Sequence edits in a minibinder designed against Helicobacter ribosome maturation factor RimP

The starting design was a 77-residue minibinder that lay with its fourth strand along a strand of RimP and its first helix against nearby target loops.

Target sequence: MIESSLEAQIAKLAQSMGFVLYDIAWVKENEQNILRVSLTKPYDDSKALRPHITLDECALFSTALSPLLDVALKQSQAYHLEVSSPGLERTLKKPQHFALSIGEEVCVTLKDKSVIEGILCACDEESISLENAPNIPLAEIKKVKTLFRFNA

Starting binder sequence: QNILDKVLKIYGIDKIFDDLDLIRKFKDRDDDDDDDDDDYFYVYEFELNIFGQIFVVRIRLDKNGYNISVSQPPEPQ

Folding the sequences together gives this model.
């Protein structure tokens, strides 16, 4: 579990470097504790899109974040810091995920298993809206996943 | 043009990928995604010097990710 004050510090560091914290979680892989920090960038109005985080930008943030974590996580248990992009096709689960995915094409699977695809254009605490399907209640949604079109 | 090339271009690594010393390439099992199946995905892993520091870089190619990550290399034993 990530303490909320630490998450806020990490988000502030990201913002100071021109990035946006997308997600942070503890994961376990191959018996190792990994702190996975997913990073994105602010929406770029001039391009009408959110630019993807690059390899070099992940590395810059990792270098800046590591000493903050060493102090904040004074623990006997070893961990590995991983800084990643969010993924081109990802399941949106938190309000932050939806907010940072506005403008992306999504696939909405409803609890009745029907599917609606479209550009995510708005979200609030009760619903999300696609350009072709306004105000889909969150209570009716099973899953929302971003789609990426590789064949342009 | 394959999906790998497009992912490399998106994350800004396409120009150096062929020059990298690939540590490993492997199929991995599905994670506990609530998804469609147990599809394997490919992970490309290599070390790269970025701004004077060595990172382990991973590129994950699956239908639930298509991402890139960096982490510190393991400490020598």
């Amino acid at each position: 579990m990530i303490e909320s004050s630490l998450e806020a510090q990490i988000a502030k560091l990201a913002q100071s470097m021109g990035f946006v914290l997308y997600d942070i979680a503890w994961v376990k892989e191959n018996e190792q504790n990994i702190l996975r920090v997913s990073l994105t960038k602010p929406y770029d109005d001039s391009k009408a899109l959110r630019p993807h985080i690059t390899l070099d930008e992940c590395a810059l943030f990792s270098t800046a974040l590591s000493p903050l974590l060493d102090v904040a996580l004074k623990q006997s248990q070893a961990y590995h810091l991983e800084v990643s992009s969010p993924g081109l096709e990802r399941t949106l689960k938190k309000p932050q995920h939806f907010a940072l995915s506005i403008g992306e094409e999504v696939c909405v699977t409803l609890k009745d298993k029907s599917v609606i695809e479209g550009i995510l254009c708005a979200c609030d605490e009760e619903s999300i809206s696609l350009e072709n399907a306004p105000n889909i209640p969150l209570a009716e949604i099973k899953k929302v996943k971003t789609l990426f079109r590789f064949n342009a | 043009q394959n999906i790998l090339d497009k992912v490399l271009k998106i994350y800004g690594i396409d120009k150096i990928f062929d020059d990298l010393d690939l540590i490993r390439k492997f199929k991995d099992r599905d994670d506990d995604d609530d998804d469609d199946d147990d599809d394997y995905f490919y992970v490309y892993e290599f070390e790269l010097n970025i701004f004077g520091q060595i990172f382990v870089v991973r590129i994950r190619l699956d239908k639930n990710g298509y991402n890139i990550s960096v982490s510190q290399p393991p400490e020598p034993q």

Binder I68 and V70 made backbone hydrogen bonds with target S85 and V83. Binder I3, K6, V7 and Y66 surrounded target F150, while binder I13, I50, F55 and V57 covered L55 and A59 on a target helix. Nothing was tested experimentally; all structures and effects on binding are model predictions. Each mutant was built on, and compared with, the best design so far, termed the working design.

1. Within the binder, the L20E edit increased predicted affinity for the target. Neither leucine nor glutamate at this loop position made steady contact with RimP, and the hydrogen bond from binder S69 to target E82 was lost, so the contacts did not explain the gain. L20E was carried forward.

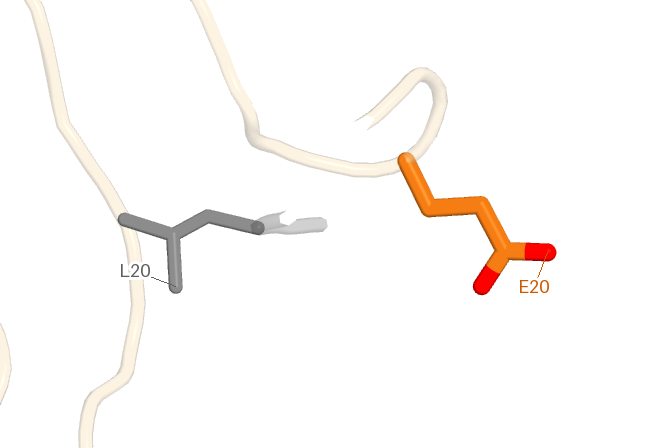
L20E with the old binder laid onto the new pose, the old side chain gray and the new one orange; target residues, blue in other close-ups, are too distant to be drawn. In every panel, a dashed line is a polar contact in that particular model; some don't hold up in repeat predictions, and the text doesn't count them.

2. The modelled interaction of the I13E+Y66F mutant was far weaker than that of the working design. Loop residue 13 still touched target L55, but now put a negative charge beside target D56. On strand 4, F66 kept its backbone bond to target L88 and its contact with F150, but no longer rested against L88 and E89. Binder G65 and K6 also lost hydrogen bonds to the target. Charge repulsion and looser packing were both plausible causes, and neither edit was kept.

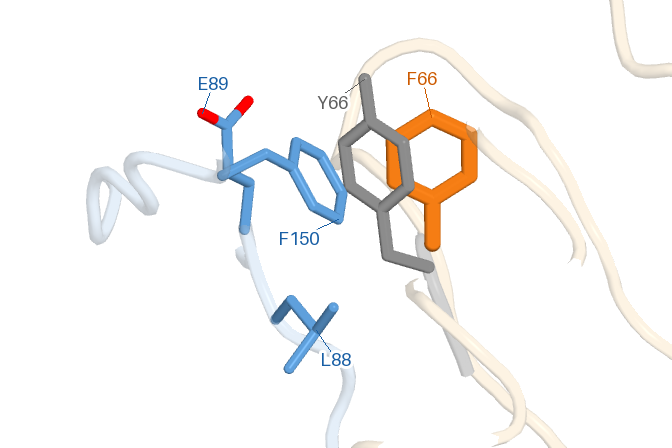
Y66F with target L88, E89 and F150.

3. When V70I was introduced, predicted binding was left essentially unchanged. The larger strand 4 side chain exchanged contact with target L55 for A59 and V83, retaining C58 and the backbone pairing with V83. The site apparently accepted either branched hydrophobic residue, and valine was retained.

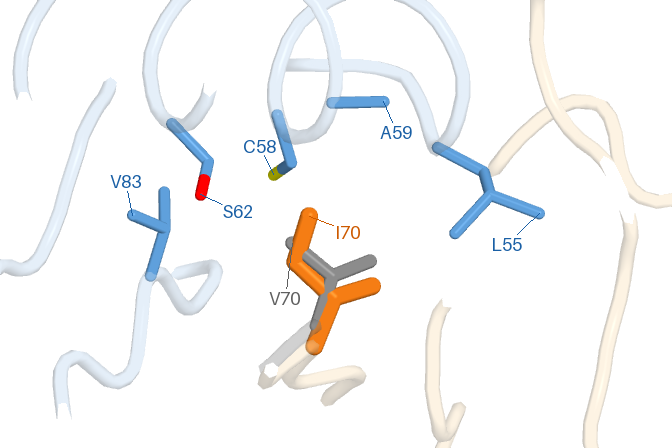
V70I with target L55, C58, A59, S62 and V83.

4. The I68V+P74K edits raised the binder's predicted affinity. V68 gave up contact with target L55 but kept its backbone bonds to S85. Farther along strand 4, P74 had made no steady contact, whereas K74 formed a salt bridge with target D70, hydrogen-bonded to S66, lay against Y79 and L81, and paired with the Y79 backbone. Unlike proline, lysine has a backbone NH for strand pairing, as well as a long, positively charged side chain. These contacts suggested K74 as the source of the gain, although neither edit was tried alone. Both entered the working design.

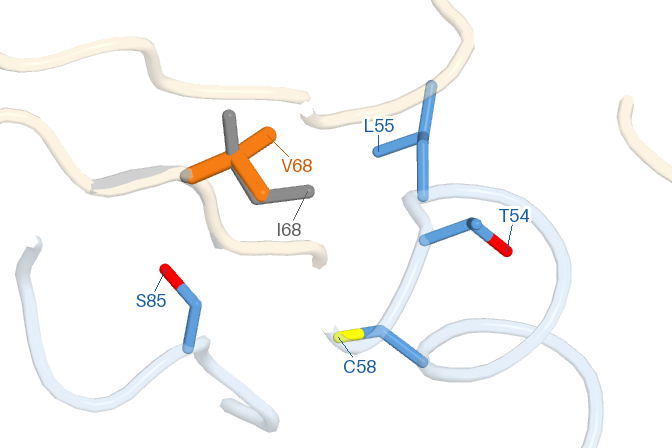
I68V with target T54, L55, C58 and S85.

5. The P76A mutant matched the working design in computed binding strength. Proline in the binder's tail had touched target S76, Q77 and A78, while alanine reached only Q77. This peripheral packing seemed to contribute little, and the edit was not adopted.

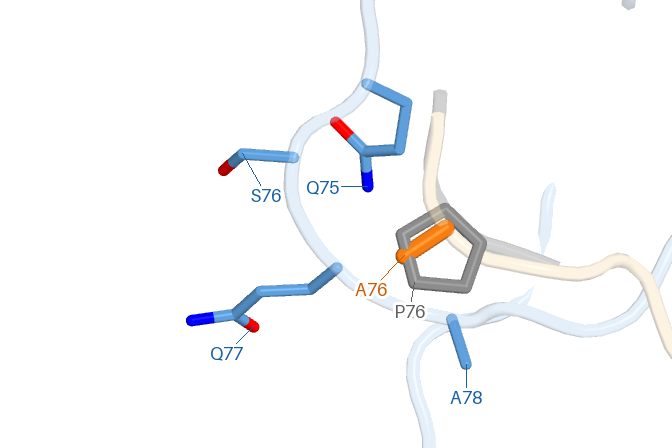
P76A with target Q75, S76, Q77 and A78.

6. With S71R in place, binding was predicted to stay about the same. Serine on strand 4 had rested against target E82; arginine added salt bridges to E29 and E82 but also approached the positive target R36. Attraction and repulsion may have cancelled, and serine was kept.

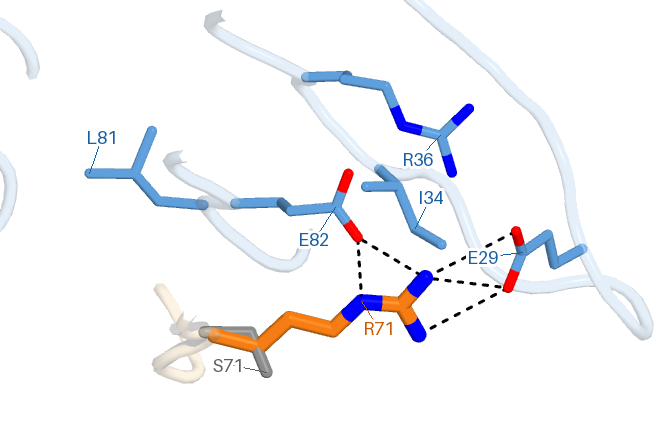
S71R with target E29, I34, R36, L81 and E82.

7. The I50K+Q72E edits decreased predicted affinity. On strand 2, K50 gained a salt bridge with target D56 but lost the hydrophobic contacts of isoleucine with L55 and A59. On strand 4, Q72 had hydrogen-bonded to target S62 and paired with the L81 backbone, whereas E72 only grazed S66 and L81. Either loss could have been responsible, and both edits were dropped.

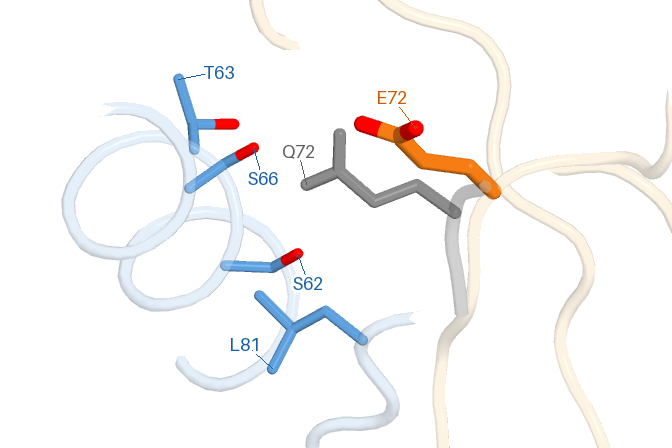
Q72E with target S62, T63, S66 and L81.

8. The V57M mutant lost a great deal of modelled binding strength. Both valine and methionine on strand 3 contacted target L55, while elsewhere binder I50 lost contact with target D56 and binder Y66 with target E89. These small shifts hardly explained so large a drop. Possibly the longer, unbranched side chain fitted poorly or supported the strand less well. Valine stayed.

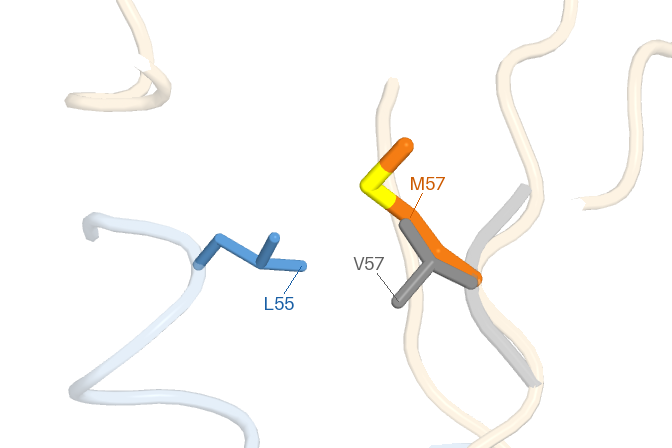
V57M with target L55.

9. Introducing K63R+Q72F left predicted binding much as it was. In the loop before strand 4, R63 lost the backbone hydrogen bond that lysine had made to target K145. F72 gave up the hydrogen bonds to target S62, but lay against L81 and preserved the backbone pairing with it. The S62 bonds thus appeared replaceable, at least in this combination. Neither edit was retained.

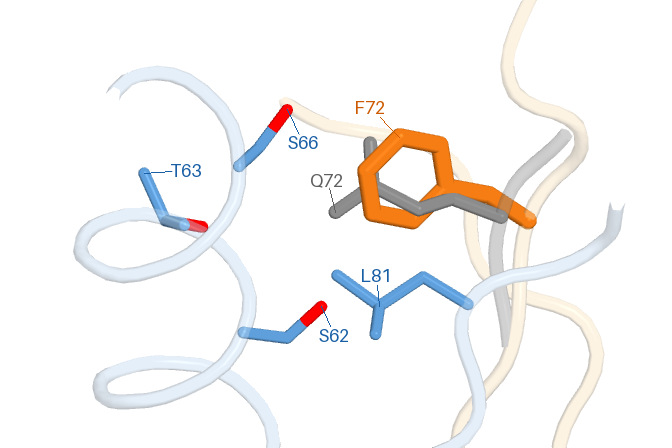
Q72F with target S62, T63, S66 and L81.

10. The S71R+Q72E edits did not appreciably alter predicted affinity. R71 again bridged to target E29 and E82 near R36, and also touched I34. Unlike in mutant 7, E72 held a hydrogen bond to target S62 and the backbone pairing with L81. Glutamate therefore seemed tolerable when the strand stayed paired, perhaps helped by the neighboring arginine. The working design was unchanged.

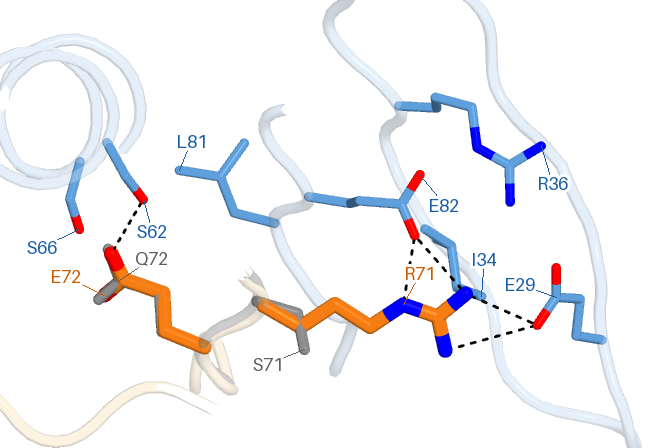
S71R+Q72E with target E29, R36, S62, L81 and E82.

11. The D18Q mutant kept the computed binding strength of the working design. This loop position made no steady target contact with or without its negative charge, consistent with the lack of effect. Aspartate was retained.

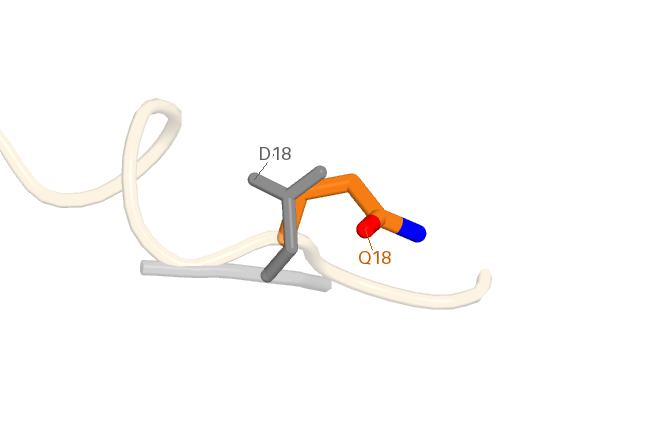
D18Q, with no target residue near enough to be drawn.

12. When F41E was introduced, predicted binding was essentially unaffected. Replacing an aromatic ring with a charge is a drastic substitution, but this strand 2 position did not steadily engage RimP in either form. The edit was set aside.

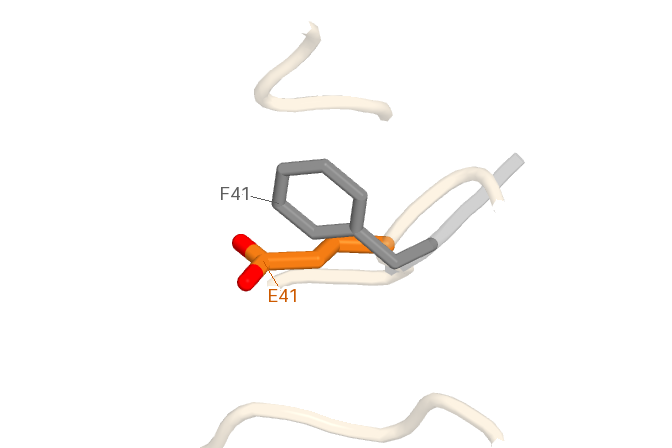
F41E, with no target residue within drawing range.

13. The P73G edit made no clear difference to predicted affinity. Proline and glycine on strand 4 both merely brushed target Y79 and H80, and the added flexibility brought no evident benefit. Proline was kept.

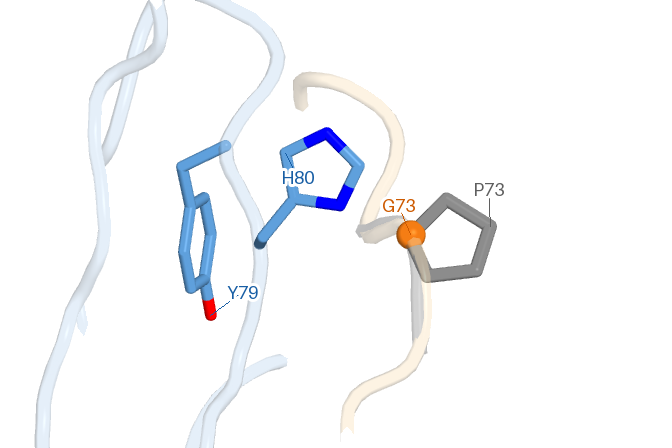
P73G with target Y79 and H80.

14. The modelled interaction of the Q72E+P76A mutant was weaker than that of the working design. E72 lost the hydrogen bonds to target S62 and the pairing with L81, A76 made no steady contact, and binder K74 lost its bond to the target S66 backbone. Since P76A alone had been neutral, Q72E or the combination was the likely cause. Across the position 72 mutants, predicted binding fell only where the L81 pairing was lost. Both edits were discarded.

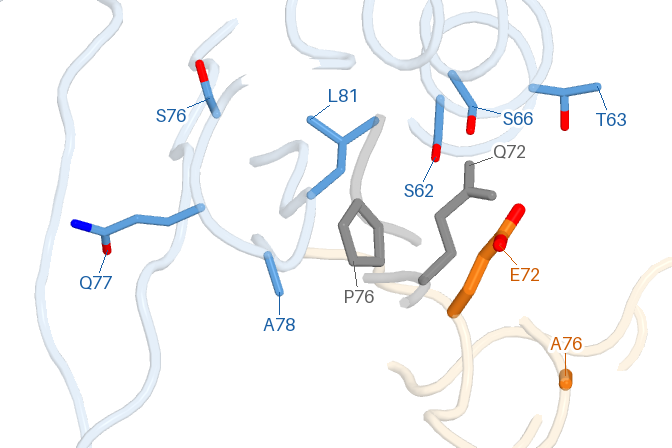
Q72E+P76A with target S62, S66, S76, Q77, A78 and L81.

15. Adding F46Y+N67Q left predicted binding about the same. On strand 2, Y46 came into marginal contact with target L55, where phenylalanine had made no steady contact. On strand 4, Q67 replaced the packing of asparagine against target S85 with a hydrogen bond to its backbone. These conservative edits were not carried forward.

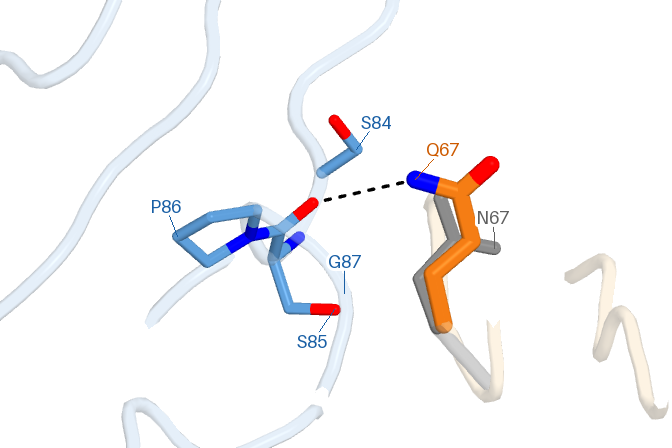
N67Q with target S84, S85, P86 and G87.

16. The F51Y edit had little effect on predicted affinity. The ring in this binder loop stayed against target L60 but lost contact with D56, and the new hydroxyl gained no hydrogen bond to RimP. Phenylalanine was retained.

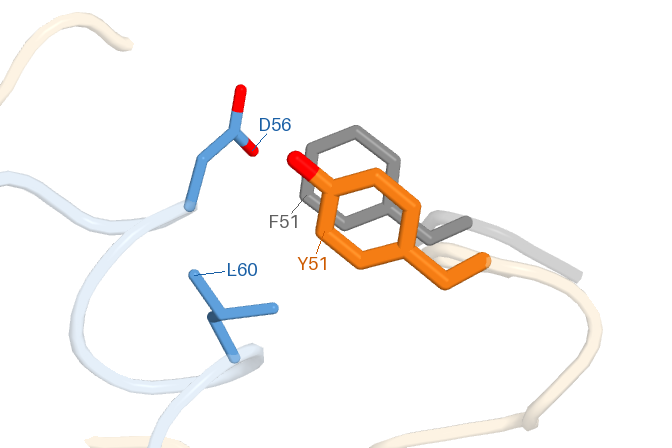
F51Y with target D56 and L60.

The best design overall was mutant 4, carrying L20E+I68V+P74K. It was predicted to bind more strongly than the starting design, and its interface was modelled with confidence.

Final binder sequence: QNILDKVLKIYGIDKIFDDEDLIRKFKDRDDDDDDDDDDYFYVYEFELNIFGQIFVVRIRLDKNGYNVSVSQPKEPQ

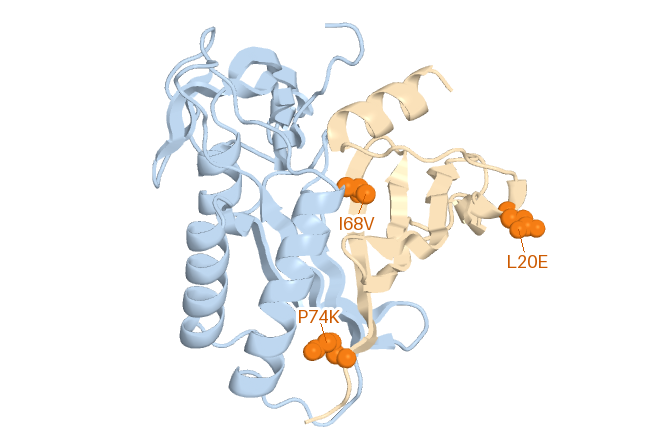
The final complex, with the target pale blue, the binder pale orange and the side chains that differ from the start as orange spheres.

The predictions favored a binder strand paired along target Y79, L81, V83 and S85 through binder positions 74, 72, 70 and 68. The preferred strand combined valine at 68, valine or isoleucine at 70, glutamine at 72 and a lysine at 74 that reached target D70. Around target L55 and A59, the favored binder kept hydrophobic I13, I50 and F55 and a compact V57, while its first helix and Y66 covered target L88 and F150. Glutamate at 20 was also favored, for reasons the contacts did not reveal.

The models argued against methionine at binder position 57 and against edits that unpaired position 72 from target L81. Charged residues at 13 or 50 and phenylalanine at 66 also called for caution, although each appeared only in a double mutant. Extra salt bridges from position 71, close to target R36, offered no predicted gain.